Researcher: The target is dephospho-CoA kinase from Aquificaceae: MQYDWKKYEDKLKALREFLEKADALSPEVEAKLYLPGEEGAEKDAKVPYILLCYYTKENVCHKRKIELFEYYLQEDLKDLISKITSMAEEFAMEIEHSEYGGG

The starting nanobody is: QVQLQESGGGLVQAGGSLRLSCAASGNTSGIYYLGWYRQAPGKEREFVAAIVLDDITAYADSVKGRFTISRDNAKNTVYLQMNSLKPEDTAVYYCASTRRGYWGQGTQVTVSS

In silico complex, binder last:
């Protein structure tokens, strides 16, 4: 589960830059990368993770965490981003189908 | 503000093809995500395909290998090429951006067997 994530620093930097430029990964879902020990990260985080936020029309964020296990960071960056985008879409559909609505 | 307009729907026989268009207008300089969604009668809306930035794509499993999303930045238009169409693909297709779920009126795709 834990691994030396710092050996993937360049890929993690590129992923952060992509997420910041993309702004969102679905009409309602924003994504942010956190590294262990970083300001704003969960205190007990052991690996890098993506925090997905689905924003309701009252600006309440429904959260889902995607832990970046080592196999994610071993993939080509474009394939990783495609997978994260798919996860964000699945998350959005789960929220919308539970009758919170899309906005 | 960004406005999205879907077009290209119609009636097609199973095995056929259609190309949907999503034309963006207004302040398009910050549009990095465009996605296609669909809703069939009596079903919940589902994700179909998305393009992020210029060339990173994601697809629902049900359309992989049959549908291709692409982007023409010069025209501010995203395309959904739908091949090998099945009756199960019958739905109203919507495009959306990262603008808090603004959805157009959609375009009807009907696939007859």
């Amino acid at each position: 589960m834990q691994y030396d994530w710092k050996k993937y620093e360049d890929k993690l930097k590129a992923l952060r830059e992509f997420l910041e430029k993309a702004d969102a990964l679905s009409p309602e879902v924003e994504a942010k990368l956190y590294l262990p020990g970083e300001e704003g990260a969960e205190k007990d985080a052991k690996v890098p993770y993506i925090l997905l936020c689905y924003y309701t029309k009252e600006n309440v964020c429904h959260k889902r965490k995607i832990e970046l296990f080592e196999y994610y960071l071993q993939e080509d960056l474009k394939d990783l981003i495609s997978k994260i985008t798919s996860m964000a879409e699945e998350f959005a559909m789960e929220i919308e189908h539970s009758e919170y609505g899309g906005g | 503000q960004v406005q999205l307009q879907e077009s290209g729907g119609g009636l097609v026989q199973a095995g056929g093809s259609l190309r949907l268009s999503c034309a963006a207008s207004g302040n398009t300089s910050g549009i990095y995500y465009l996605g296609w969604y669909r809703q069939a009668p009596g079903k919940e809306r589902e994700f179909v395909a998305a393009i992020v930035l210029d060339d990173i794509t994601a697809y629902a499993d049900s359309v992989k290998g049959r549908f291709t999303i692409s982007r023409d930045n010069a025209k501010n238009t995203v395309y959904l090429q739908m091949n090998s169409l099945k009756p199960e693909d019958t739905a109203v297709y919507y495009c959306a951006s990262t603008r808090r779920g603004y959805w157009g009126q959609g375009t009807q795709v009907t696939v007859s067997s």

How does it sit?

Modeller: None of these binders has been made or tested; structures and outcomes alike are computed. Numbering is sequential along each chain, not by antibody convention.

The binder's CDR1 and CDR3 meet a target loop spanning Lys21 to Glu28. CDR2 lies against helical target residues, including Phe18, Lys78, Ile81 and Ser82. The framework contributes too, reaching target Pro27, Glu89, Met93 and His97.

Researcher: Binder Arg99, in CDR3, only grazes target Pro27. Should Arg99Gly be considered a downgrade?

Modeller: No, a predicted upgrade, and it becomes the parent for subsequent mutations. Glycine also just grazes that proline, so the contacts don't explain the gain. Added backbone freedom may help.

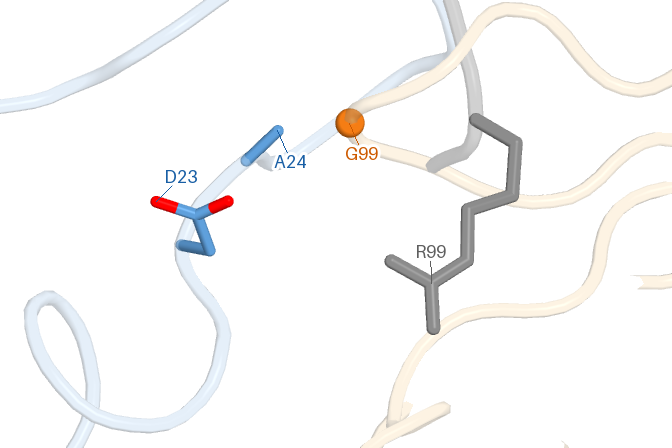
Arg99Gly near target Asp23 and Ala24 (blue), with the old side chain gray, the new residue orange and the old binder laid onto the new pose. Dashes in these pictures mark polar contacts in a single prediction; only those that persist from model to model count as bonds in the text.

Researcher: Binder Tyr33, in CDR1, rests against target Leu25, Ser26, Pro27 and Glu89, hydrogen-bonding to the last. What is expected of Tyr33Ser?

Modeller: Binding is likely impaired, so the parent stays. Serine makes no steady contact and, despite gains elsewhere, binder Tyr37 and Phe47 leave target Met93. It is probably too short to bridge the loop and helix.

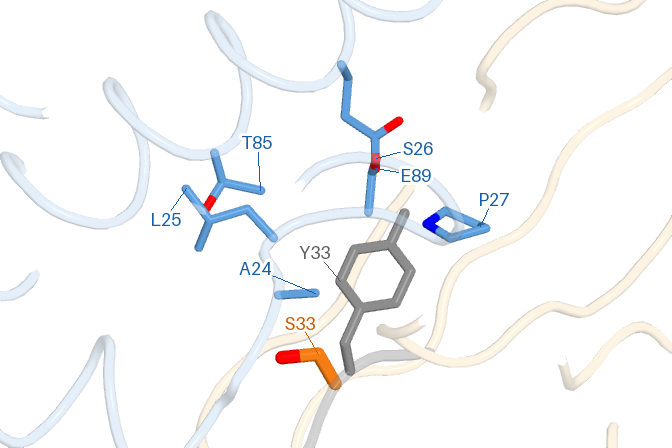
Tyr33Ser with target Leu25, Pro27 and Glu89.

Researcher: Binder Thr98, in CDR3, leans on target Ala24. Is Thr98Ile worse at binding than the parent?

Modeller: Yes, it is predicted to be far worse. No reliable pose emerges, though a bulkier side chain might crowd the target loop.

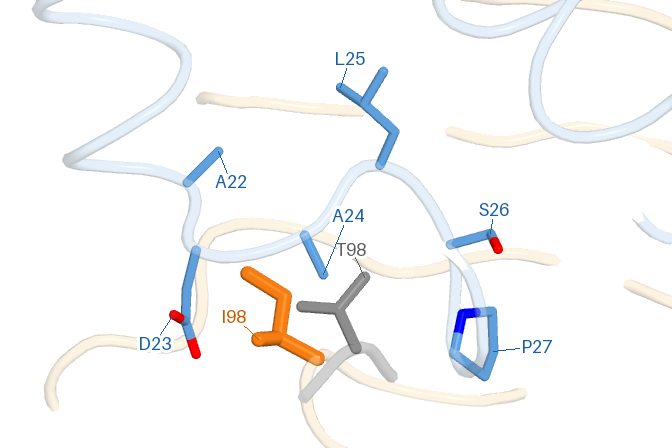
Thr98Ile with target Ala22 through Pro27.

Researcher: Can Tyr33Asn, replacing the ring that lies along the target loop, out-bind the parent?

Modeller: No, it is predicted to fall far short. The variant cannot be placed with confidence; a short amide presumably supplies neither the ring's surface nor its reach.

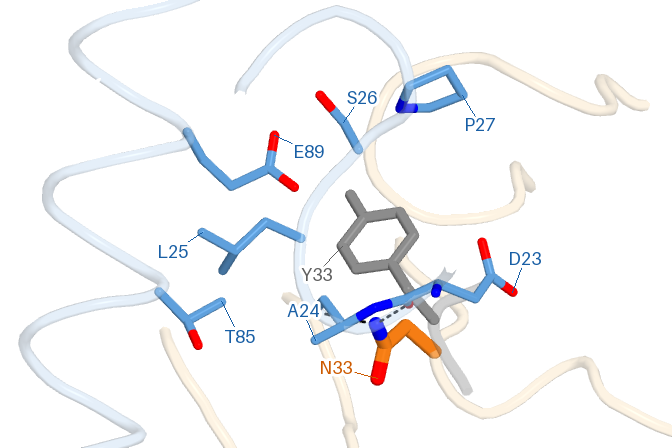
Tyr33Asn with target Leu25, Pro27 and Glu89.

Researcher: Thr98Gly removes the side chain touching target Ala24. Worth it?

Modeller: Probably, yes. A binding gain is predicted, and this becomes the parent. Gly98 only brushes target Leu25 to Pro27, but binder Gly99 gains backbone-to-backbone hydrogen bonds with target Ser26 and Glu28. Removing the side chain seems to let the main chains pair.

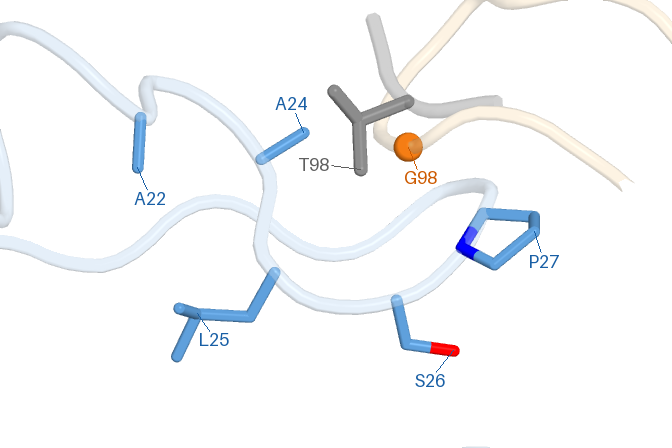
Thr98Gly with target Ala24 through Pro27.

Researcher: Tyr33Phe keeps the ring but drops the hydroxyl bonded to target Glu89. Is that a downgrade?

Modeller: Yes, a predicted downgrade. Phenylalanine still meets target Leu25 and Ser26 but loses Pro27 and Glu89, and binder Gly99 loses its bond to target Glu28. The hydroxyl may hold the ring in position.

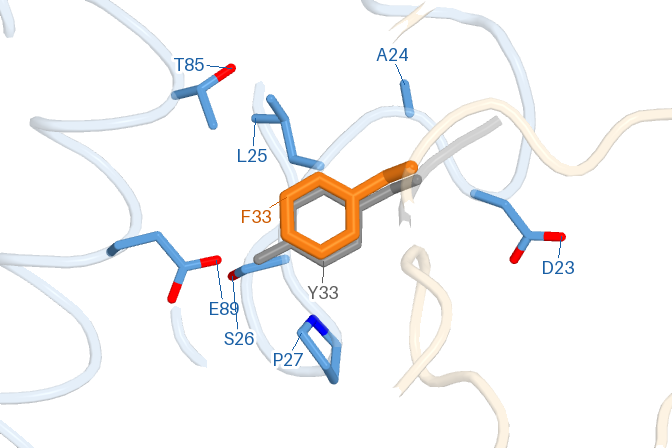
Tyr33Phe with target Leu25, Ser26 and Glu89.

Researcher: What is the outlook for Tyr33Thr, which puts a small alcohol where tyrosine spans the target loop and Glu89?

Modeller: Binding is expected to be greatly impaired. Threonine hydrogen-bonds to the backbone of target Ala24, apparently a poor exchange for the ring's packing and the glutamate bond.

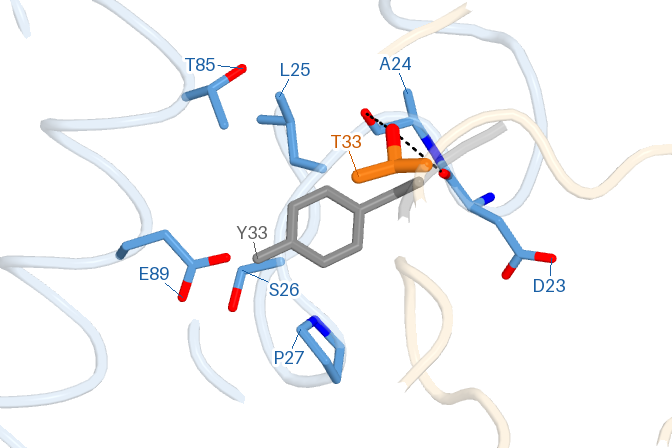
Tyr33Thr with target Ala24, Pro27 and Glu89.

Researcher: Binder Tyr32, in CDR1, sits against target Lys21. Does Tyr32His bind worse?

Modeller: No, it is predicted to bind better, and is carried forward with both glycines. Histidine keeps that contact and adds packing and two hydrogen bonds with target Asp23, one through its own backbone. A compact polar ring plausibly suits this acidic neighbour.

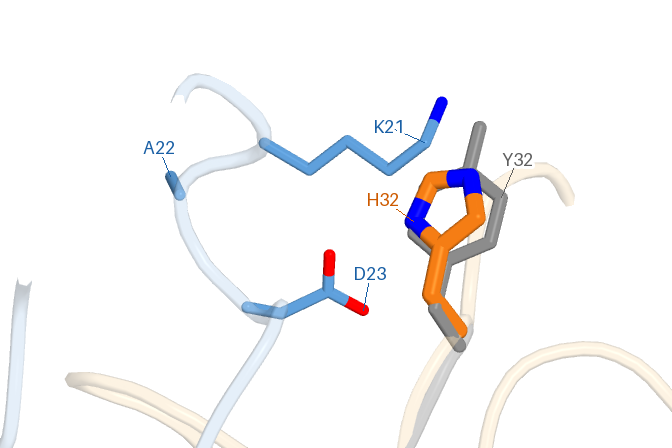
Tyr32His with target Lys21, Ala22 and Asp23.

Researcher: Binder Thr57, in CDR2, hydrogen-bonds through its backbone to target Ser82. Can Thr57Leu beat the parent?

Modeller: No, its computed binding falls far short. The bond survives, so the contacts leave this unexplained. Threonine may support the shape of CDR2.

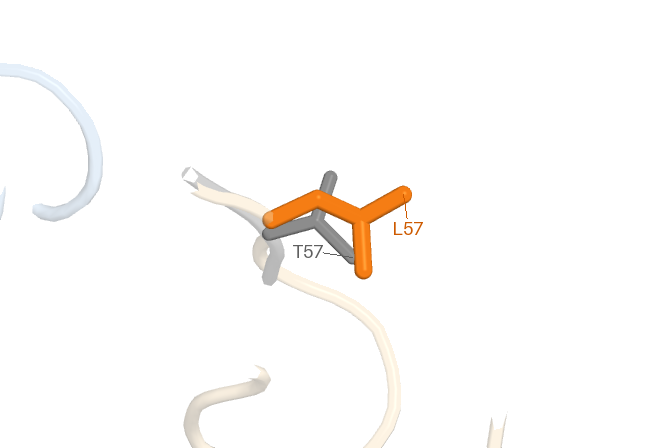
Thr57Leu, with no target residue close enough to draw.

Researcher: Binder Gly99 now pairs with the backbone of target Leu25, Ser26 and Glu28. Is Gly99Asp worthwhile?

Modeller: Probably not; binding is predicted to fall sharply, with no dependable pose. A side chain could disrupt the pairing, and target Asp23 and Glu28 might repel its charge.

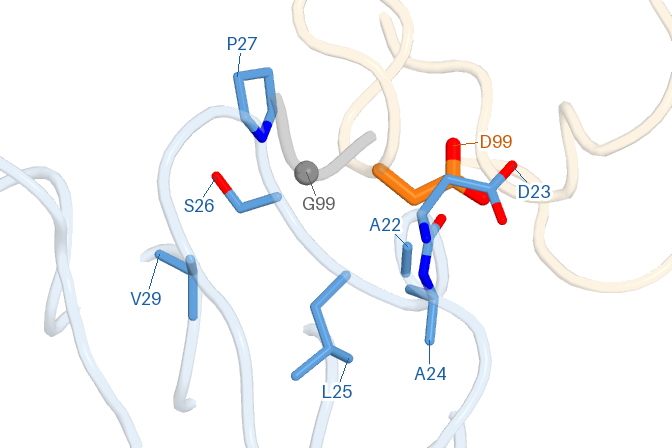
Gly99Asp laid onto the parent's pose, with target Asp23, Leu25 and Ser26.

Researcher: Binder Gly98 lightly touches target Asp23 and Leu25 to Pro27. Would Gly98Ser be a step down?

Modeller: Yes, a large one in the predictions. Serine makes little contact, and binder His32 loses both bonds to target Asp23, despite extra packing elsewhere. Even a small side chain seems to disturb the fit.

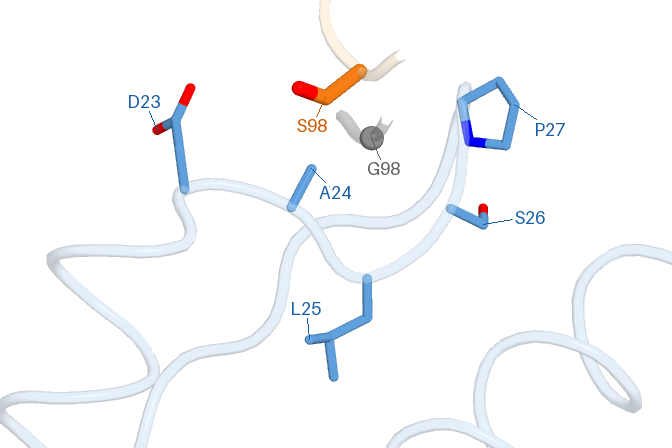
Gly98Ser with target Asp23 through Pro27.

Researcher: Gly99Arg restores the original residue where glycine pairs with the target loop. What should we expect?

Modeller: Much weaker predicted binding. Arginine forms a salt bridge with target Asp23, but the backbone pairing goes, as does binder His32's hold on that aspartate. One charge pair probably cannot replace that network.

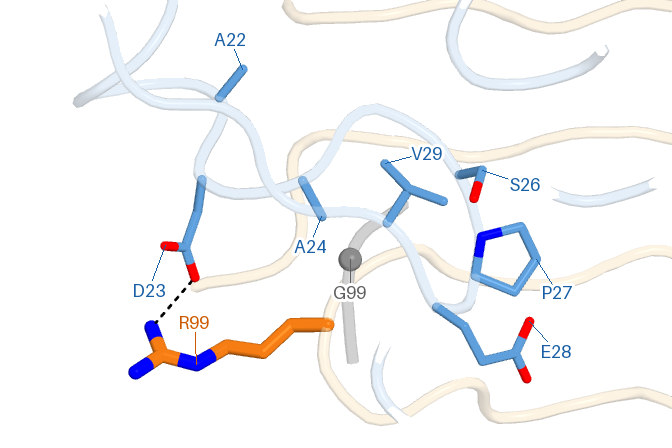
Gly99Arg with target Asp23, Ser26 and Glu28.

Researcher: Binder Tyr33 now covers target Ala24 to Pro27 and still bonds to Glu89. Is Tyr33Phe worse on this parent?

Modeller: Yes, it is again modelled as worse. Most of the ring's packing remains, but the glutamate bond disappears and binder His32 lets go of target Asp23. The hydroxyl may help position CDR1 as a whole.

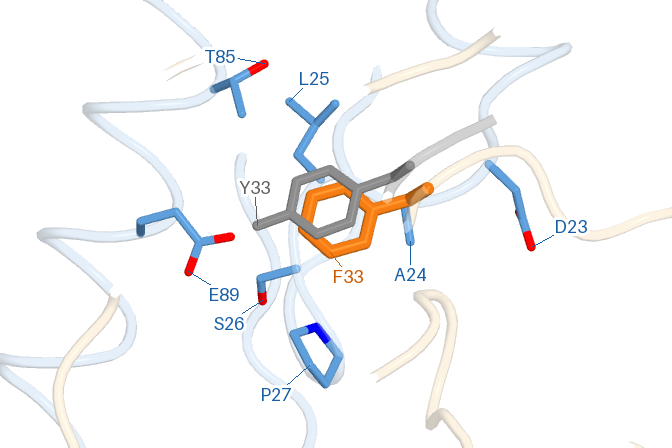
Tyr33Phe with target Asp23, Pro27 and Glu89.

Researcher: Binder Ile56, in CDR2, nestles against target Lys78, Ile81 and Ser82. Can Ile56Trp out-bind the parent?

Modeller: No, it is predicted to trail badly. Tryptophan reaches target Phe18 and Leu77 but leaves Ser82, while binder His32 loses its bonds to target Asp23. The large ring may shift the whole binder.

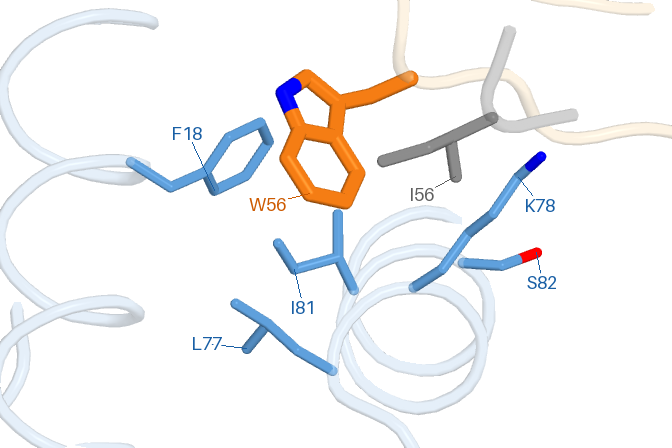
Ile56Trp with target Phe18, Leu77, Lys78 and Ile81.

Researcher: Gly98Met adds a long, flexible side chain where glycine skims the target loop. Worth making?

Modeller: Probably not; a steep drop in binding is predicted. Methionine finds only glancing contacts. Binder Arg100 gains a backbone bond to target Pro27, but binder His32 loses target Asp23, suggesting that bulk displaces the loop.

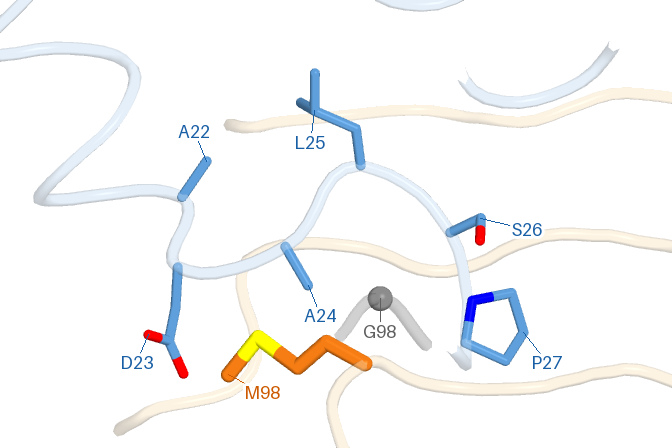
Gly98Met with target Ala22 through Pro27.

Researcher: Ile56Pro changes the residue lying against target Lys78, Ile81 and Ser82. Does it count as a downgrade?

Modeller: Yes, a large predicted one. Proline keeps only the first two contacts, and binder Gly99 loses its bond to target Glu28. The rigid ring probably fills less space and may distort CDR2.

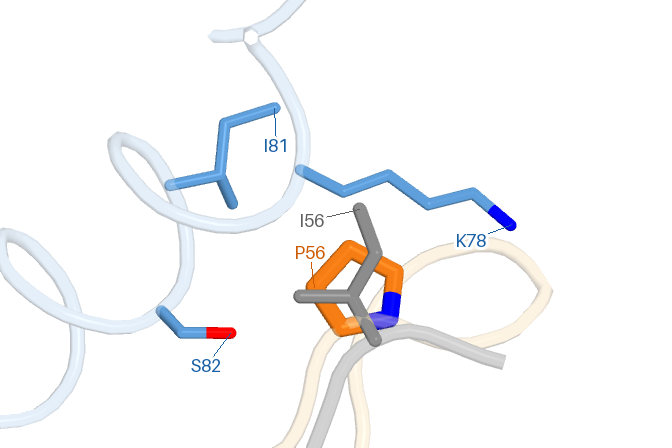
Ile56Pro with target Lys78, Ile81 and Ser82.

Researcher: Binder Ala58, in CDR2, rests on target Thr85. How is Ala58Tyr expected to fare?

Modeller: Its predicted binding is severely impaired. Tyrosine meets target Ser86 instead, and binder Thr57 loses its backbone bond to target Ser82. The ring likely pushes CDR2 off the helix.

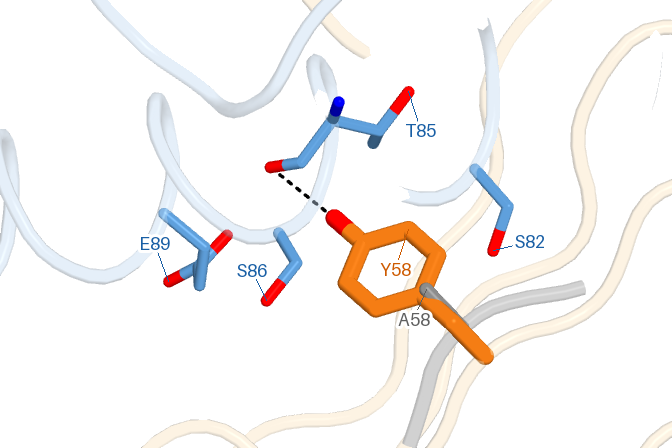
Ala58Tyr with target Ser82, Thr85 and Ser86.

Researcher: Gly98Pro constrains the backbone where glycine brushes the target loop. Is this variant worse than the parent?

Modeller: Yes, far worse by prediction, and its pose is uncertain. Proline may both crowd the loop and forbid the conformation glycine adopts.

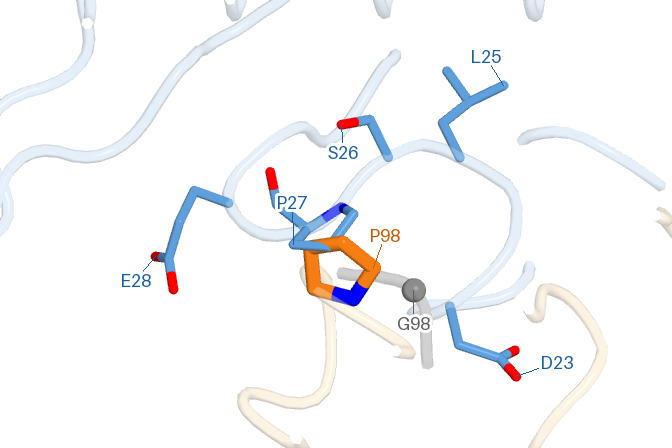
Gly98Pro laid onto the parent's pose, with target Leu25 through Glu28.

Researcher: Which design comes out best overall?

Modeller: Tyr32His/Thr98Gly/Arg99Gly, which has a confidently modelled interface and is predicted to bind far better than the start: QVQLQESGGGLVQAGGSLRLSCAASGNTSGIHYLGWYRQAPGKEREFVAAIVLDDITAYADSVKGRFTISRDNAKNTVYLQMNSLKPEDTAVYYCASGGRGYWGQGTQVTVSS

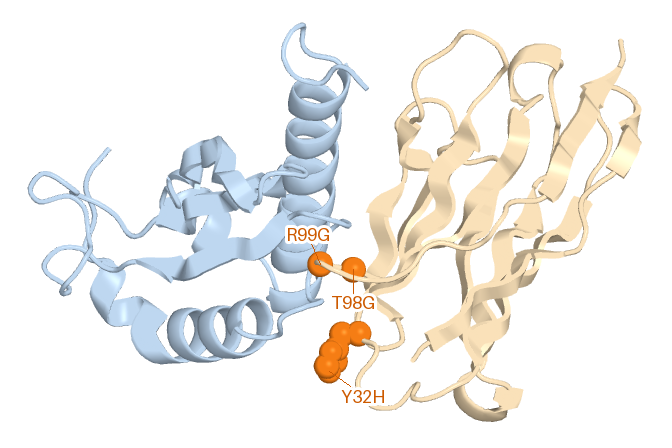
The final complex, with the target pale blue, the binder pale orange and Tyr32His/Thr98Gly/Arg99Gly as orange spheres.

Researcher: What does this target want from a binder?

Modeller: The predictions favor a close fit to its Lys21 to Glu28 loop. Glycines at binder positions 98 and 99 appear to allow backbone pairing, histidine at 32 engages target Asp23, and tyrosine at 33 offers a ring for the loop and a hydroxyl for target Glu89. In CDR2, they favor keeping the medium-sized hydrophobic Ile56, along with Thr57 and the small Ala58.

Binder Tyr37, Phe47 and Trp103 add aromatic packing, while binder Arg45, Asp55 and Arg100 form salt bridges with target Glu96, Lys78 and Glu28 respectively, though no variant probes their importance.

The predictions argue against side chains at binder positions 98 and 99, losing the ring or hydroxyl at 33, large aromatics at 56 or 58, proline at 56 and leucine at 57. Above all, they favor preserving the hydrogen bonds along the target loop over adding contacts at their expense.